# Designing an antibody against 5-carboxymethyl-2-hydroxymuconate isomerase

Target, the gammaproteobacterial isomerase: MPHCIIEYSEGLEASTAPADLINAVFQGALSSGLFTEPDIKTRALCYKHYQTGSKQQEFVHVTLKILSGRTIEQRSDLSEAVLKGLQVIELSDVSLTVEVCNMEKYSYAKAVQ

Starting antibody Fv, numbered sequentially along each chain: VH: QVQLVQSGAEVKKPGSSVKVSCKASGGSVYHFPTSWVRQAPGQGLEWMGWIFPGLSATNYAQKFQGRVIITADESSNTAYMELNSLKSEDTAVYYCAKKPQATSEYDPNPGYFALGIWGQGTMVTVSS VL: DIVLTQTPLSLPVSLGDQASISCRSSQSLLRSNGNTYLHWYLQKPGQSPKLLIYKVSNRASGVPDRFSGSGSGTDFTLKISRVEAEDLGVYFCSQESFLSDVTFGAGTKLELK

Structure prediction before any mutation:
Amino acid sequence: MPHCIIEYSEGLEASTAPADLINAVFQGALSSGLFTEPDIKTRALCYKHYQTGSKQQEFVHVTLKILSGRTIEQRSDLSEAVLKGLQVIELSDVSLTVEVCNMEKYSYAKAVQ
Amino acid sequence: QVQLVQSGAEVKKPGSSVKVSCKASGGSVYHFPTSWVRQAPGQGLEWMGWIFPGLSATNYAQKFQGRVIITADESSNTAYMELNSLKSEDTAVYYCAKKPQATSEYDPNPGYFALGIWGQGTMVTVSS
Amino acid sequence: DIVLTQTPLSLPVSLGDQASISCRSSQSLLRSNGNTYLHWYLQKPGQSPKLLIYKVSNRASGVPDRFSGSGSGTDFTLKISRVEAEDLGVYFCSQESFLSDVTFGAGTKLELK
Repeated sequence: MPHCIIEYSEGLEASTAPADLINAVFQGALSSGLFTEPDIKTRALCYKHYQTGSKQQEFVHVTLKILSGRTIEQRSDLSEAVLKGLQVIELSDVSLTVEVCNMEKYSYAKAVQ
Repeated sequence: QVQLVQSGAEVKKPGSSVKVSCKASGGSVYHFPTSWVRQAPGQGLEWMGWIFPGLSATNYAQKFQGRVIITADESSNTAYMELNSLKSEDTAVYYCAKKPQATSEYDPNPGYFALGIWGQGTMVTVSS
Repeated sequence: DIVLTQTPLSLPVSLGDQASISCRSSQSLLRSNGNTYLHWYLQKPGQSPKLLIYKVSNRASGVPDRFSGSGSGTDFTLKISRVEAEDLGVYFCSQESFLSDVTFGAGTKLELK
């Protein structure tokens, strides 16, 4: 089950709704072809206090926590899809980064109630 | 798997327009890009553009800018390609195509990053 | 802006021959993530194209192992180790990453001599 965690700098809210970041990451992850729609859980956390070098650049960083078993090529395809999805928003002067982290399949528990 | 079924063949006069449909089953037109590719008789494949409705995004090949309109209807799960100001050179088979997608949470879908699913093609003939 | 040049444009063969088809890109297809999004399709007469090879060397589902892809940067090759009648048709190379422009080569017709 992919958990898509968006961390972004507050300055982006002047030009971008957080819901647009969430949608871009969700659609990017879904369009990778690795997951079904109900499995994807996307959320965002705003950072009020940050420093990105000497010239305070805005940022979006996405961590994709996925079950183990995908190849490095599949994981790099996933990060490309999510990055390209974010780029559709046409953010300017922003650092966009995406990483994929394995969750151990046999230590992951899920229930739907 | 996703299947793509296209509308039937059309015969058109120069200067008119054509709108080809591409209905998806077993997958979503809203959550995945749909590409349009054409092939003139005896010629190669020519990409026309794609639409990604979930991102409200379209991308058209430069050759077709201003003449092509690609749209999608989520309720009917159908993508459309409209080509205006038709010329005899537009006589071609028009295809829609998509990437494969997963069918379950644990399905290790191959994750093809290429157009692995193609419609049957729609012949459009432009003649006077 | 990427141009794919296939050679030869026509490749006459006898059944059982080895066949080799070249695709050359006007610029490197190597992405910063280390992936190369160069694909191969076969179109049999009267049929839609079918994906054979994706990302240089990965066979699509159901594609026989007599098909292999190789190459890097700007130069790519599709090989058929032993041509069968069902392999006849037109072969296209293509470049496409996620949400990119799509480019096709002009095609190589594999036909009986």

Every structure and binding outcome described here is computed rather than measured.

## Design 1

What does heavy S104→L + P110→V in CDR-H3 + light F98→N in CDR-L3 do to the starting template?

Prediction: A large loss. Light F98 had packed against target S31, A81 and K84, while the heavy positions only grazed the target. The mutant has no reliable pose, so no single mutation can be blamed.

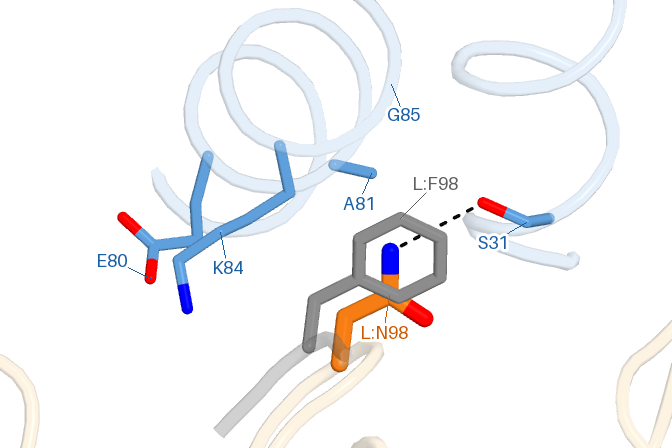
Light F98→N near target S31, A81 and K84, with the old side chain gray, the new one orange and the target blue. These views use one predicted model apiece and draw its polar contacts as dashes; only those that persist from model to model count as bonds in the text.

## Design 2

How does heavy P100→H + S104→F in CDR-H3 + light L99→M in CDR-L3 compare?

Prediction: The score is about level, and the template stays. Both heavy positions remain marginal. Light M99 keeps leucine's packing on target K84 and reaches V88, but heavy A102 loses target L34.

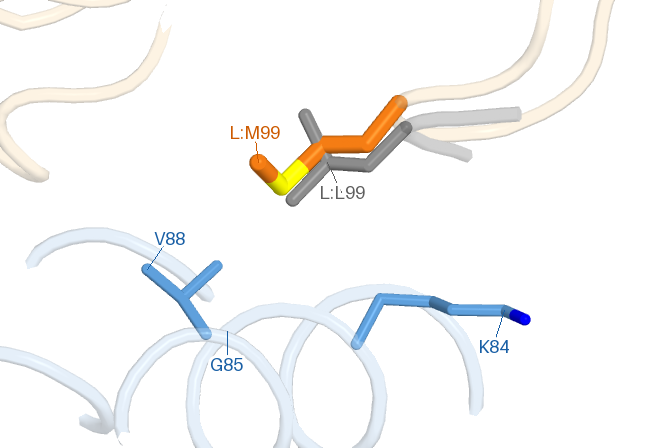
Light L99→M near target K84 and V88.

## Design 3

What follows from heavy H31→N + light R31→H, each in its chain's first CDR?

Prediction: Predicted affinity rises, making this the template. Heavy N31, like histidine, hydrogen-bonds to target Q27 and packs on L30. Light H31 replaces a salt bridge to target E80 with a hydrogen bond and packing, and removes a positive charge near target K84. Light N33 also engages target S76. Reduced repulsion may help, though neither mutation is tested alone.

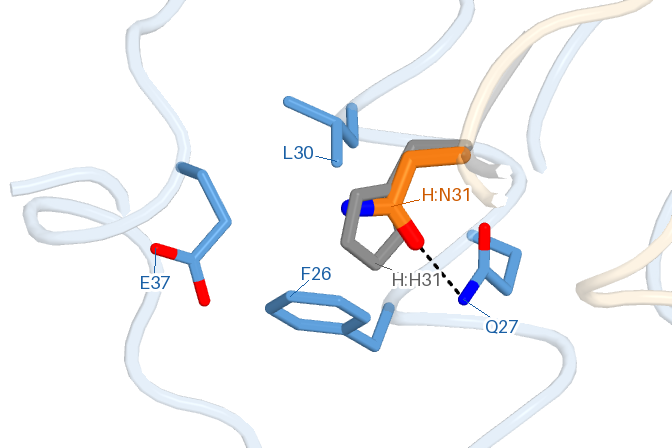
Heavy H31→N near target Q27 and L30.

## Design 4

Does light F98→I in CDR-L3 matter?

Prediction: Predicted binding is essentially unchanged, so the template stands. Isoleucine keeps target A81 and K84 and trades S31 for E80, suggesting that an aromatic ring is optional here.

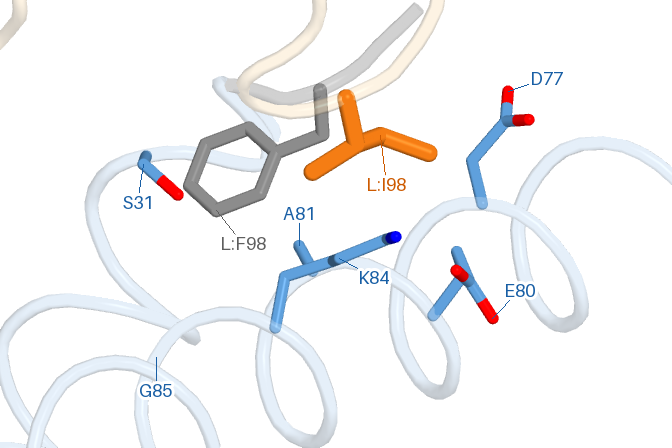
Light F98→I near target E80, A81 and K84.

## Design 5

What about heavy F52→L in CDR-H2 + K99→Y in CDR-H3?

Prediction: The pair is inferior by the score. Heavy F52 had packed on target Q27 and S31, and heavy K99 had hydrogen-bonded to the backbone of target S31 and S32. Both replacements merely brush S31, and either could be responsible.

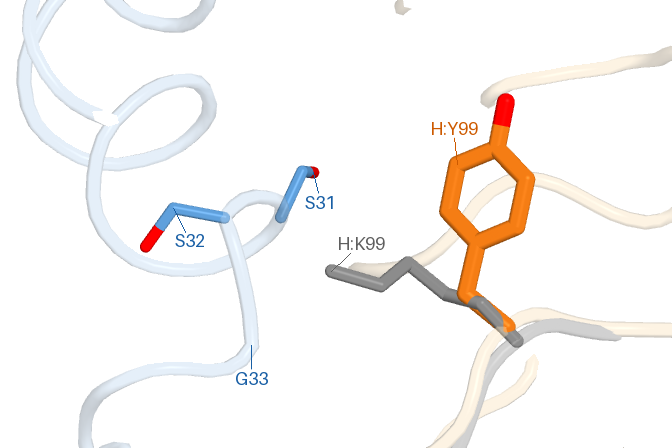
Heavy K99→Y near target S31 and S32.

## Design 6

How does light N35→K in CDR-L1 fare?

Prediction: It is predicted to diminish binding. Lysine keeps the hydrogen bond to target E73's backbone and forms a salt bridge with D77, but gives up asparagine's hydrogen bonds to S76 and D77. Light N33 loses target S76 too. A short amide seems to suit this helix better than a long, charged side chain.

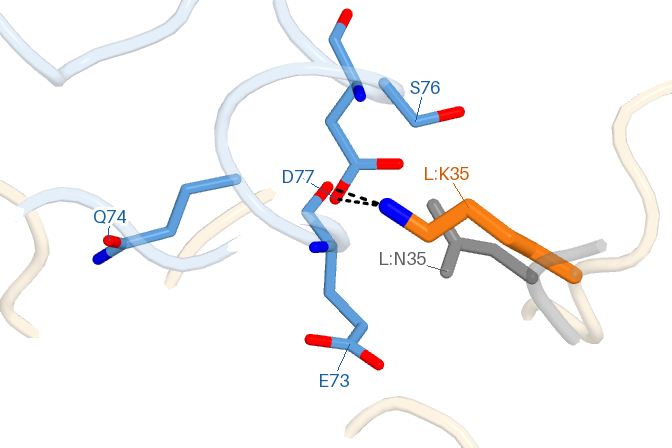
Light N35→K near target E73, S76 and D77.

## Design 7

What comes of heavy Y30→K in CDR-H1?

Prediction: A predicted gain, and a new template. Both residues only skim target Q27. Heavy A102 gains a backbone hydrogen bond to target G33, but so it does in designs 4 to 6, leaving the improvement unexplained.

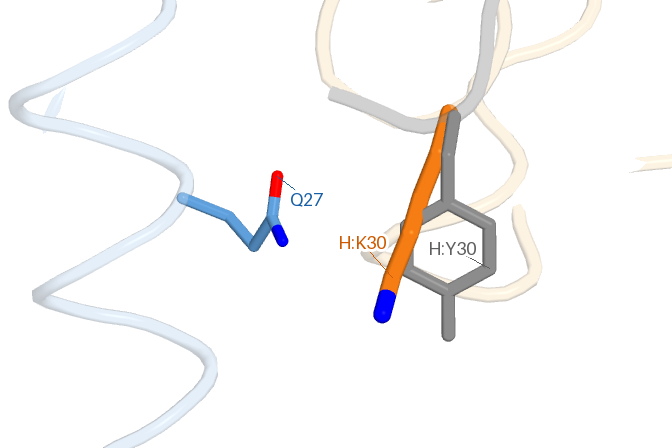
Heavy Y30→K near target Q27.

## Design 8

Where does heavy K30→Y + P33→V in CDR-H1 + light F98→I in CDR-L3 lead?

Prediction: This combination is superior by the score and becomes the template. The restored heavy Y30 stays peripheral, and heavy position 33 has no lasting target contact before or after. Light I98 adds target E80 to its packing, and heavy Q101 gains a hydrogen bond to target F35's backbone. Since light F98→I alone was neutral, valine may help indirectly, but its effect is not isolated.

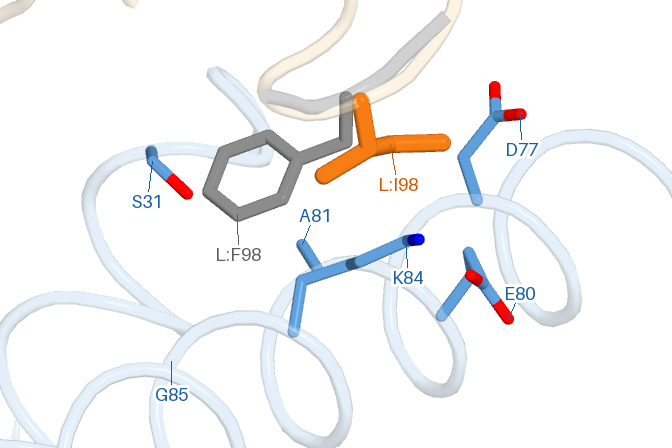
Light F98→I near target E80, A81 and K84.

## Design 9

What is the effect of heavy P100→I in CDR-H3?

Prediction: Predicted affinity falls sharply. Either residue scarcely meets target G33, yet heavy N31 loses its hydrogen bond to target Q27. Histidine was tolerated here in design 2, so the cause may be isoleucine's branched shape disturbing the loop rather than the absence of proline.

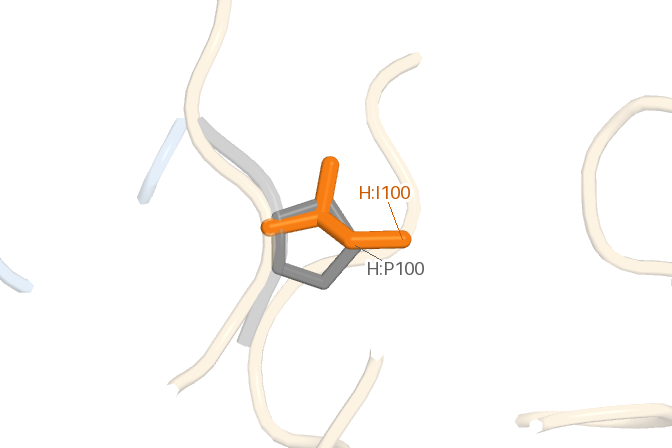
Heavy P100→I, with no target residue close enough to draw.

## Design 10

And heavy A102→P, also in CDR-H3?

Prediction: A large predicted loss. Proline keeps alanine's packing on target L34 and F35 but loses the backbone hydrogen bond to G33, plausibly because it has no backbone NH to donate. Heavy Q101 also lets go of target L30 and G33, and heavy N31 loses its bond to target Q27.

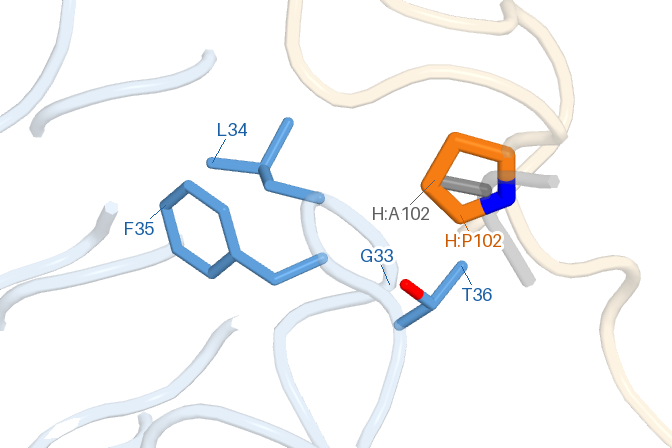
Heavy A102→P near target G33, L34 and F35.

## Design 11

What happens with heavy G54→Q in CDR-H2?

Prediction: It is predicted to diminish binding greatly. The backbone still hydrogen-bonds to target N23, and the new side chain packs on Q27, but heavy N31 loses its bond to that residue. A side chain here may crowd Q27 or strain a turn that suits glycine.

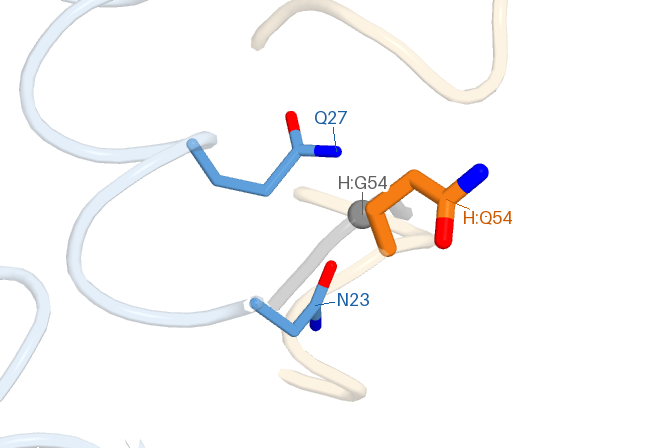
Heavy G54→Q near target N23 and Q27.

## Design 12

How does heavy G54→D in CDR-H2 + light N35→I in CDR-L1 turn out?

Prediction: It is far inferior by the score. Heavy D54 keeps the backbone bond to target N23 and hydrogen-bonds to Q27, while heavy N31 again loses its bond there. Nonpolar light I35 still packs on target E73 but forfeits the hydrogen bonds to E73's backbone and D77. Both mutations may contribute.

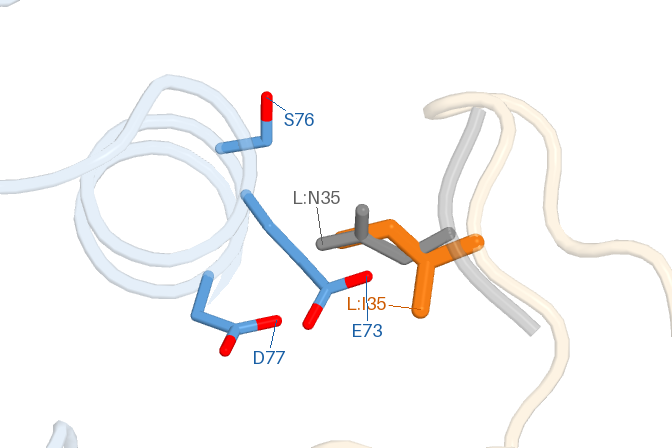
Light N35→I near target E73, S76 and D77.

## Design 13

What does heavy F52→Y in CDR-H2 + Y106→G in CDR-H3 bring?

Prediction: Predicted affinity holds about steady, and the template is retained. Heavy Y52 preserves the ring's packing on target Q27 and S31 and adds hydrogen bonding to Q27. Heavy G106 abandons tyrosine's packing on target L67 and K105. These effects may cancel, or both may be small.

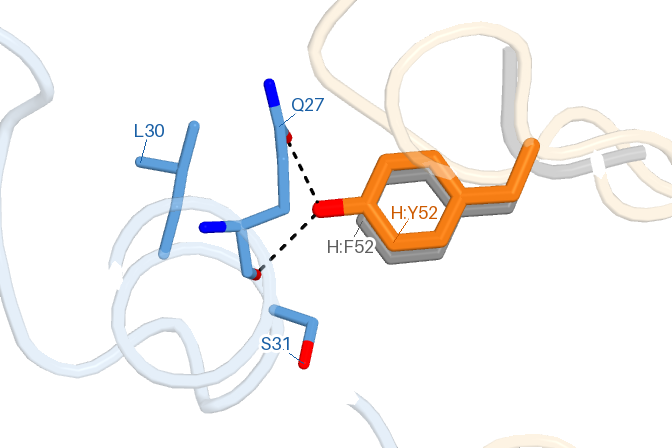
Heavy F52→Y near target Q27 and S31.

## Design 14

How does heavy N31→G in CDR-H1 compare?

Prediction: Predicted affinity falls. Without a side chain, the position loses its hydrogen bond to target Q27 and hardly reaches L30. Histidine and asparagine both supply these contacts, which probably explains the loss.

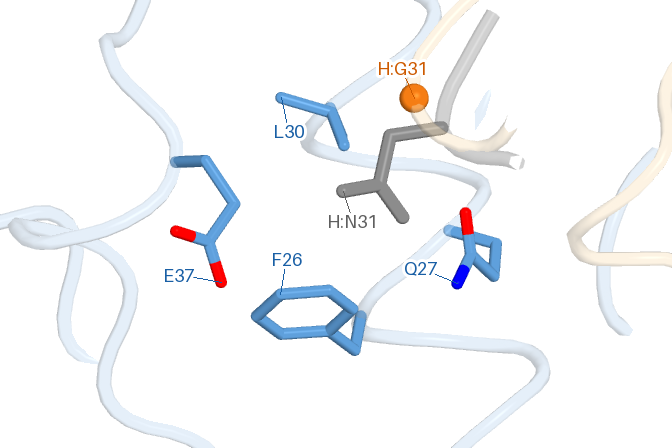
Heavy N31→G near target Q27 and L30.

## What the predictions favor

Design 8 is the best overall, with a confidently modelled interface and predicted binding far above the start. It carries heavy H31→N + P33→V + light R31→H + F98→I.

Its sequence: VH: QVQLVQSGAEVKKPGSSVKVSCKASGGSVYNFVTSWVRQAPGQGLEWMGWIFPGLSATNYAQKFQGRVIITADESSNTAYMELNSLKSEDTAVYYCAKKPQATSEYDPNPGYFALGIWGQGTMVTVSS VL: DIVLTQTPLSLPVSLGDQASISCRSSQSLLHSNGNTYLHWYLQKPGQSPKLLIYKVSNRASGVPDRFSGSGSGTDFTLKISRVEAEDLGVYFCSQESILSDVTFGAGTKLELK

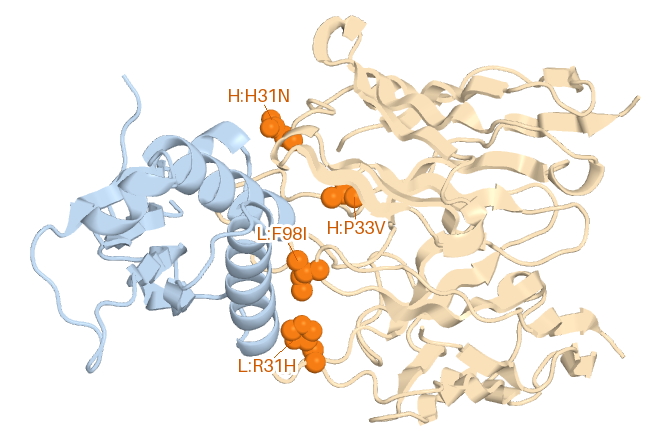
The final complex, with the target pale blue, the binder pale orange and the mutated side chains as orange spheres.

Around target N23 to S31, the predictions favor a hydrogen-bonding side chain at heavy 31, glycine at heavy 54 and probably an aromatic ring at heavy 52. Heavy L55 adds hydrophobic packing. The target's G33 to F35 loop is met by heavy Q101 and A102, largely through hydrogen bonds to its backbone.

Along the target helix from E73 to K84, they favor a short amide at light 35, with light Y37 and K55 also holding target D77. Histidine at light 31 suits target E80, while hydrophobic residues at light 98 and 99 cover target K84.

The predictions argue against isoleucine at heavy 100, proline at heavy 102, glycine at heavy 31 and lysine at light 35. They also disfavor adding a side chain at heavy 54, even one that makes new contacts with target Q27.